Scientist: How does a small protein grip a surface where aromatic rings and prolines lie beside acidic side chains and exposed backbone? The target is a LAGLIDADG homing endonuclease domain-containing protein from a Chloroflexota bacterium.

Target sequence: MPASQGRTDDVGEHPSRIRRRLVPDEAQVQIILGSLLGDARIEGGAGARRLSISEAAPRERYVWWKYERLAALADEPPMTRDGRVSFSTIAHPLFDEVIALPRTRLAGLLTALGRSVRRTDELSHGPVRISDLRQDEQCDLIRE

Starting minibinder, 66 residues: MKFESLEDLEKYFKKNKKKAKETGKYEKYLKNVKKYKKSGEKDPQDFRRLEALAKKVVITYKLLNQ

Here is the predicted structure of the unmutated complex.
């Protein structure tokens, strides 16, 4: 294995640490925030926090929808176990930032996409219409 | 990008093995290919998960080359 100096020059850092430096785009942030205010939970300790997304198995298409949009922010694909389908994001410093904010502040950051994700999570057992999740407009990154 | 079969995946990585190895994710993909091949029942969800792992190899390579 060449000791490459072109990426980070840190022994053993590549590739898992590169993903921690990923900057979520606007849609990804909205999916994250909507999920957190809905069914998802932040797990892990400071510096290693990640978002855990879990739904009842009939909502598998919805979980895969989130997984696919989160792209490089999610690694292991969804797995169904004990009647639930779930996956977790990679560890990311965003989750340390988000866990420190009050829920009302987080809710104020939602655009149409984030509100749709939150609402869809909160319905819990109904079918999911993917078209409703695609109604988000062009949105700025989280700014207030 | 869409892969429709294990054959598509294997063909792609045969041509792109060096790039895949650089990602550090190719080994996990290969481990899951072996697991998939050993399965007596080919659940479509198992292939979907395998395709997802392959896509992680591809996207990781793109990020390394930003």
């Amino acid at each position: 294995m060449p000791a490459s100096q072109g990426r980070t020059d840190d022994v053993g850092e590549h590739p898992s640490r590169i993903r921690r430096r990923l900057v979520p785009d606007e849609a990804q942030v909205q999916i994250i925030l909507g999920s957190l205010l809905g069914d998802a939970r932040i797990e892990g300790g400071a510096g290693a926090r990640r978002l855990s997304i879990s739904e009842a198995a009939p909502r598998e298409r919805y979980v895969w929808w989130k997984y696919e949009r989160l792209a490089a922010l999610a690694d292991e694909p969804p797995m169904t176990r004990d009647g639930r389908v779930s996956f977790s994001t990679i560890a990311h410093p965003l989750f340390d930032e988000v866990i420190a904010l009050p829920r009302t502040r987080l809710a104020g950051l939602l655009t149409a996409l984030g509100r749709s994700v939150r609402r869809t999570d909160e319905l819990s057992h109904g079918p999911v219409r993917i078209s409703d999740l695609r109604q988000d407009e062009q949105c700025d990154l989280i700014r207030e | 990008m869409k892969f429709e079969s294990l054959e598509d995946l294997e063909k792609y990585f045969k041509k792109n093995k060096k790039k895949a190895k650089e990602t550090g994710k190719y080994e996990k993909y290969l481990k899951n290919v072996k697991k998939y091949k050993k399965s007596g029942e080919k659940d479509p969800q198992d292939f979907r998960r395998l395709e997802a792992l392959a896509k992680k190899v591809v996207i990781t390579y793109k990020l390394l080359n930003q």

Colleague: The structures and binding effects are all computed, not measured, and may be mistaken. Each trial is compared with the current lead, initially this starting design.

Scientist: Binder Lys25 forms a salt bridge with target Asp75, and binder Leu64 grazes target Ile18. Does Lys25His/Leu64Ile make the binder less effective?

Colleague: Yes, it is predicted to be less effective, and its placement is uncertain. Mostly neutral histidine may weaken the charge pairing, but either replacement could be responsible.

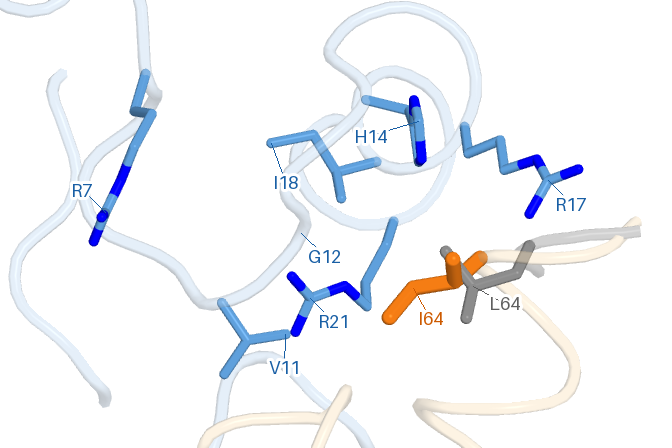
Leu64Ile near target Ile18 and Arg21, with the old side chain gray, the new one orange and target residues blue. Here and below, any dashes link polar atoms that lie close in one sampled model; the text counts only contacts that most of the models share.

Scientist: On the binder's third helix, Arg48 pairs with target Glu68 and lies against Trp64, while Arg49 contacts target Trp64, Pro77 and Met79. What happens with Arg48Ala/Arg49Glu?

Colleague: Predicted binding decreases sharply, with no reliable pose. Trading two arginines for a methyl group and an acid probably costs both packing and charge attraction.

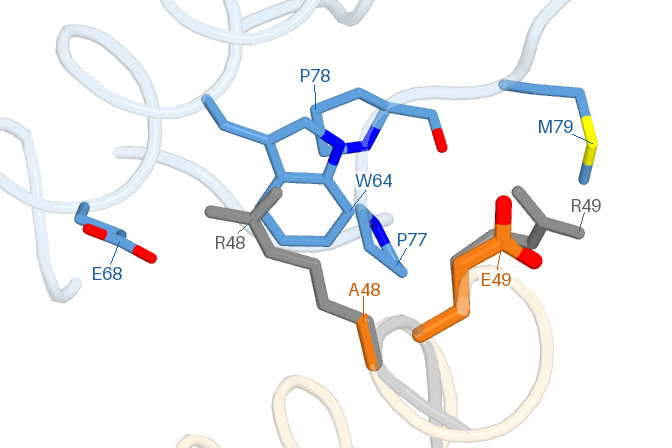
Arg48Ala/Arg49Glu overlaid on the earlier pose, near target Trp64, Glu68 and Pro77.

Scientist: Binder Lys56, in the same helix, touches target Tyr67 and Asp75 and hydrogen-bonds to the backbone of Ala71 and Ala74. Is binding lost with Lys56Leu?

Colleague: No, it's roughly preserved in the prediction, though the lead stays unchanged. Leucine rests against target Ala71, and binder Lys25 gains a hydrogen bond to the target's Ala74 backbone, perhaps compensating.

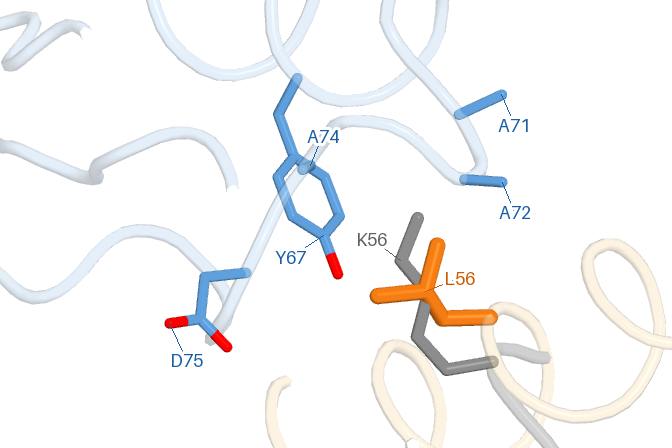
Lys56Leu beside target Tyr67, Ala71 and Ala74.

Scientist: Is Arg48Ala/Leu64Thr harmful or helpful? It alters the binder's contacts with target Trp64 and Glu68, and its light touch on Ile18.

Colleague: Harmful, by prediction, with no trustworthy pose. Alanine cannot form a salt bridge and threonine offers less nonpolar surface; either might matter.

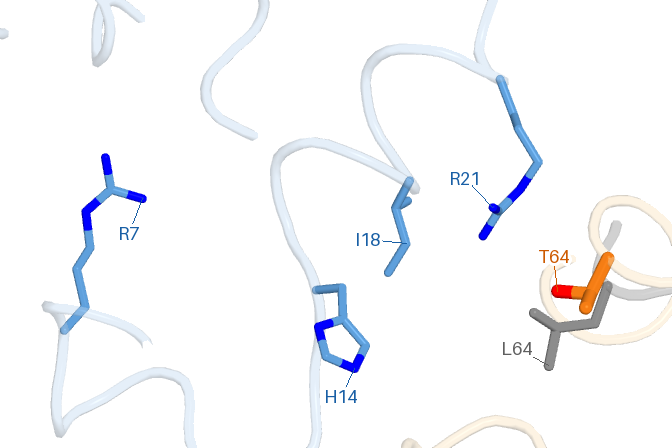
Leu64Thr near target Ile18 and Arg21.

Scientist: Does Arg49Lys, at the binder's contact with target Trp64, Pro77 and Met79, make it less effective?

Colleague: Yes, computed binding is weaker and the pose unclear. Since the charge is retained, arginine's reach or flat guanidinium group probably matters.

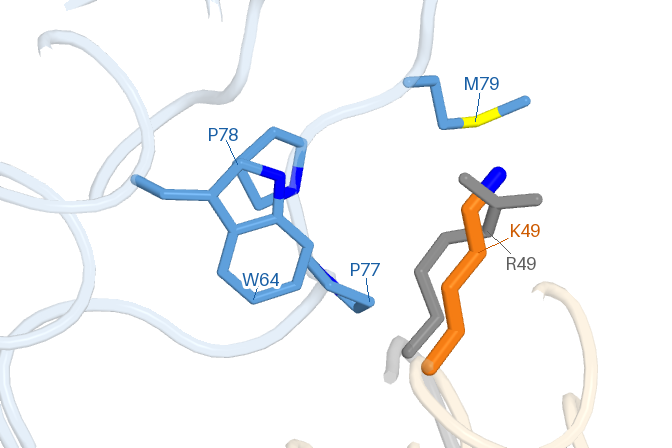
Arg49Lys beside target Trp64, Pro77 and Met79.

Scientist: What happens with Lys56Glu, where the binder hydrogen-bonds to the backbone of target Ala71 and Ala74?

Colleague: Modelled binding decreases greatly, and no dependable pose emerges. A carboxylate facing backbone carbonyls and target Asp75 is plausibly repelled, as neutral leucine would not be.

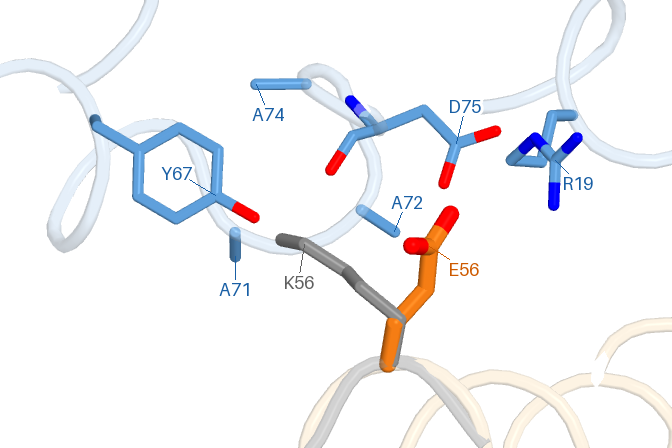
Lys56Glu overlaid on the earlier pose, near target Ala71, Ala74 and Asp75.

Scientist: Binder Gln45, in the third helix, hydrogen-bonds to target Glu60. Is binding lost with Gln45Glu?

Colleague: No, a large gain is predicted, and this becomes the current lead. Glu45 sits near target Glu60, which ought to repel it. Binder Thr60 gains contact with target Ala72, while binder Leu53 and Leu63 lose target Pro77 and Leu22, respectively. These contacts don't explain the gain.

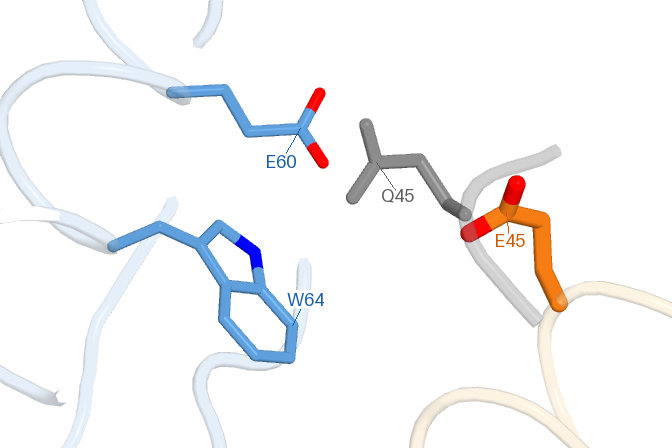
Gln45Glu near target Glu60 and Trp64.

Scientist: Now binder Arg49 touches target Pro77 and Met79 and hydrogen-bonds to the Pro78 backbone. Binder Lys56 lies against target Tyr67, Ala71 and Ala74, bonding to the backbone of the first two. Is Arg49Ile/Lys56Arg harmful or helpful?

Colleague: Very harmful, the prediction says. Ile49 meets target Trp64 and Pro77 but loses Met79 and the hydrogen bond. Arg56 keeps its backbone bonds and pairs with target Glu68, but leaves Ala74. The new salt bridge apparently cannot offset the losses, though neither replacement is isolated.

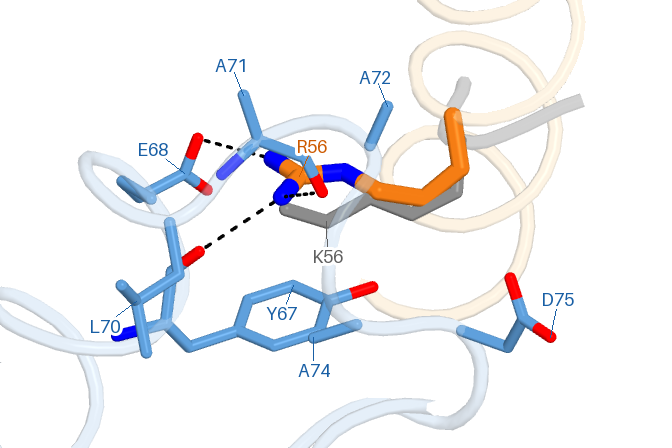
Lys56Arg among target Tyr67, Glu68, Ala71 and Ala74.

Scientist: Glu22, in the binder's first helix, brushes target Gly12 and Ile18. Does Glu22Arg/Lys56Ser, also altering the contact with target Tyr67, Ala71 and Ala74, make it less effective?

Colleague: Yes, much less effective in the model. Arg22 only skims target Ile18, and Ser56 scarcely reaches the lysine's partners. Serine is probably too short, although the charge reversal may contribute.

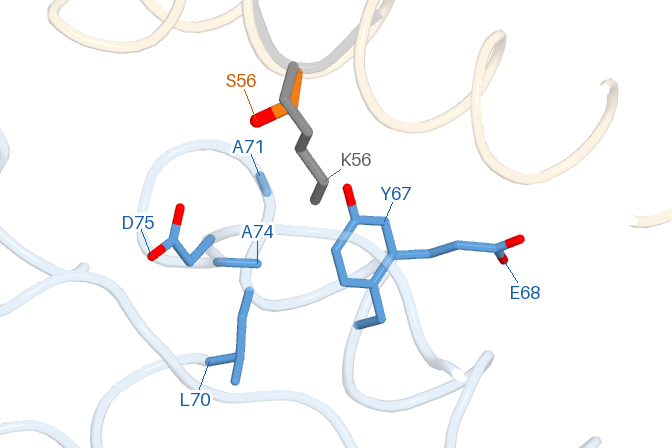
Lys56Ser near target Tyr67, Ala71 and Ala74.

Scientist: What happens with Lys56Gln alone, at that same contact with target Tyr67, Ala71 and Ala74?

Colleague: Predicted binding decreases. Glutamine still touches target Tyr67 and bonds to the Ala71 backbone, but loses the Tyr67 hydrogen bond and the packing against both alanines. In this lead, lysine's reach and charge seem to fit better.

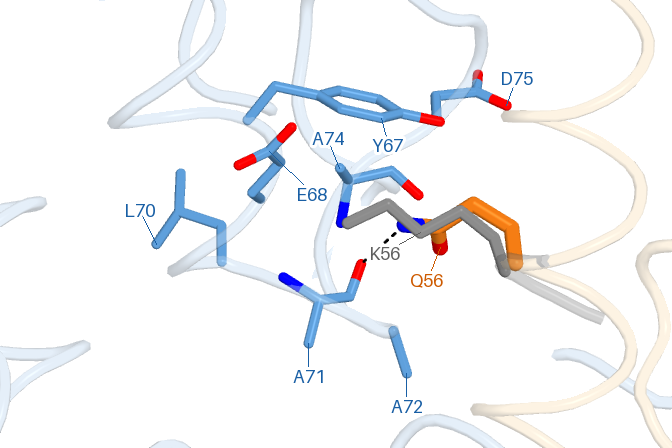
Lys56Gln beside target Tyr67 and Ala71.

Scientist: Lys21, in the binder's first helix, just grazes target Gly12. Is binding lost with Lys21Pro?

Colleague: Yes, computed binding declines. Proline makes no lasting target contact and, lacking a backbone amide hydrogen, may disturb the helix.

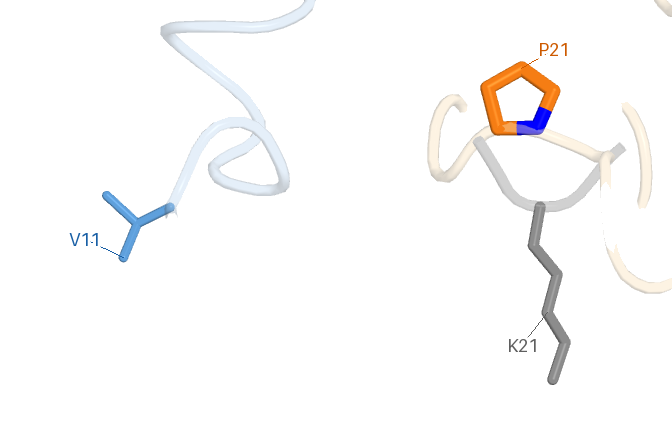
Lys21Pro near target Val11.

Scientist: Binder Arg48 rests against target Trp64, and binder Thr60 against target Leu22 and Ala72. Is Arg48Val/Thr60Phe harmful or helpful?

Colleague: It is predicted to be very harmful, leaving the pose unresolved. Phenylalanine may crowd threonine's space, or valine may suit the helix poorly.

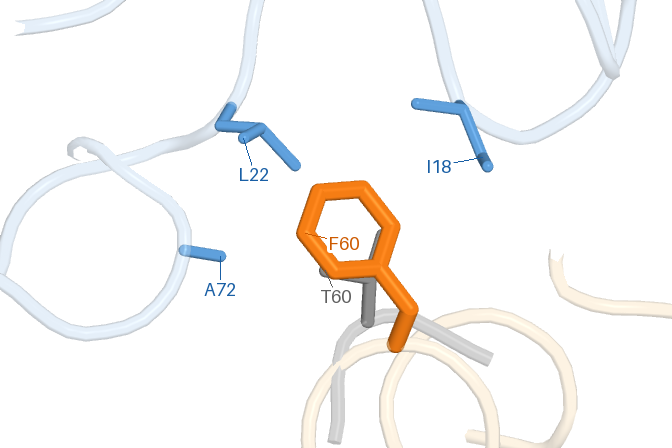
Thr60Phe near target Ile18, Leu22 and Ala72.

Scientist: Does Lys21Arg/Lys56Leu make the binder less effective? Those lysines brush target Gly12 and engage target Tyr67, Ala71 and Ala74, respectively.

Colleague: Yes, far less effective by prediction. Arg21 finds no stable partner, Leu56 touches only target Ala71, and binder Lys25, Lys28 and Leu53 stop packing against target Asp75. Lys56Leu was neutral in the starting design, so either that tolerance depends on context or Lys21Arg is costly.

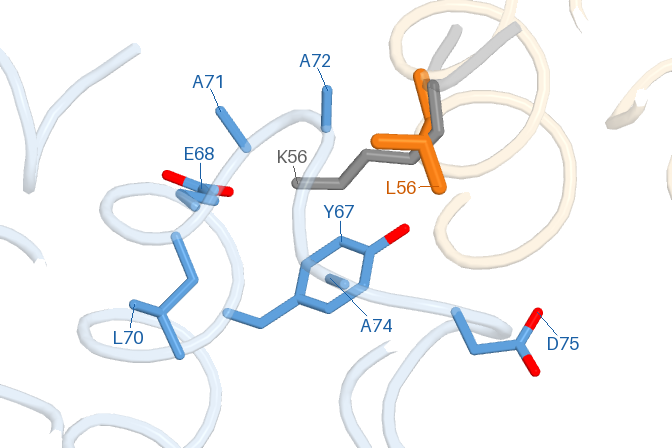
Lys56Leu near target Tyr67, Ala71 and Asp75.

Scientist: Asn65, at the end of the binder's third helix, has no consistent target contact. What happens with Asn65His?

Colleague: Modelled binding decreases steeply. Histidine also lacks a consistent contact, but the binder shifts: its Lys25 loses target Ala72, while its Lys28 gains a salt bridge to target Glu76. The effect seems indirect, and its cause is unclear.

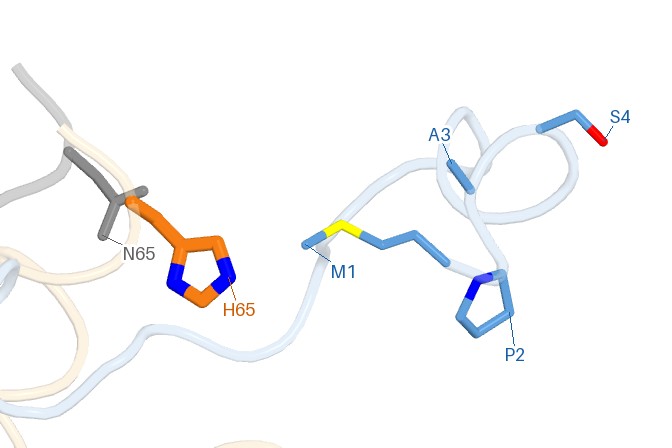
Asn65His near target Met1, Pro2 and Ala3.

Scientist: Binder Lys25 pairs with target Asp75 and bonds to the Ala72 backbone, while binder Arg48 touches target Trp64. Is binding lost with Lys25Tyr/Arg48Leu?

Colleague: Yes, predicted binding declines heavily, and the binder cannot be placed reliably. Removing positive charge beside an acidic surface is a plausible cause, though the replacements' effects can't be separated.

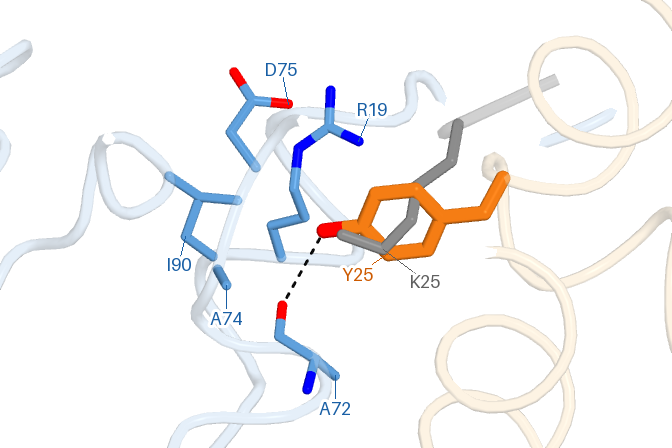
Lys25Tyr near target Ala72, Ala74 and Asp75.

Scientist: Asp43, in a binder loop, has no persistent target contact, and binder Leu63 lightly touches target Ala72. Is Asp43Ser/Leu63Ala harmful or helpful?

Colleague: Helpful, by prediction, so it becomes the current lead. Ser43 has no persistent contact either, and Ala63 skims target Leu22 and Ala72. Binder Lys25 stops packing against target Ala72, and binder Arg48 leaves target Trp64. Less negative charge or less bulk might help, but the contacts don't settle it.

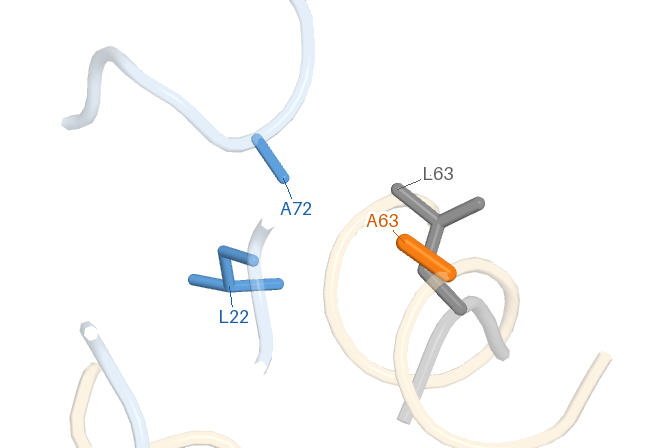
Leu63Ala near target Leu22 and Ala72.

Scientist: Which design is best overall?

Colleague: The one carrying Asp43Ser/Gln45Glu/Leu63Ala, which has a confidently modelled interface and is predicted to bind far better than the start.

Final sequence: MKFESLEDLEKYFKKNKKKAKETGKYEKYLKNVKKYKKSGEKSPEDFRRLEALAKKVVITYKALNQ

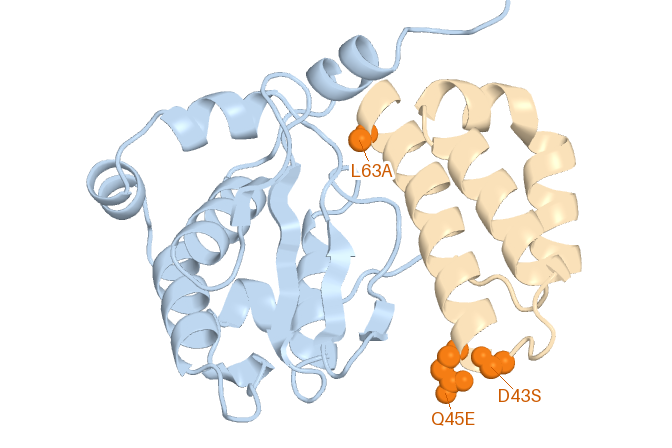
The final complex, with the target pale blue, the binder pale orange and the changed side chains as orange spheres.

Scientist: So what does this target want from a binder?

Colleague: The predictions favor long, positive side chains along the target's loop from Ala71 to Pro78. Binder Lys25 bonds to the backbone of target Ala72 and Ala74, and binder Lys28 pairs with target Asp75 and Glu76. Arginine is preferred at binder position 49, reaching the target's Pro77 and Pro78 backbone and Met79. Lysine is preferred at 56, bonding to the target's Tyr67 and Ala71 backbone.

Small and medium side chains supply the packing: binder Ala52 against target Trp64 and Pro77, binder Leu53 against target Asp75, binder Ile59 against target Ala71, binder Thr60 against target Leu22 and Ala72, and binder Leu64 against target Ile18, Arg21 and Leu22. These roles rest mainly on modelled contacts.

The predictions also favor keeping binder Glu45, and Ser43 together with Ala63, for unclear reasons. They argue against an acid at binder position 56, lysine at 49, proline at 21 and histidine at 65 and, less certainly because other replacements came along, against removing Lys25 or Arg48 or enlarging Thr60.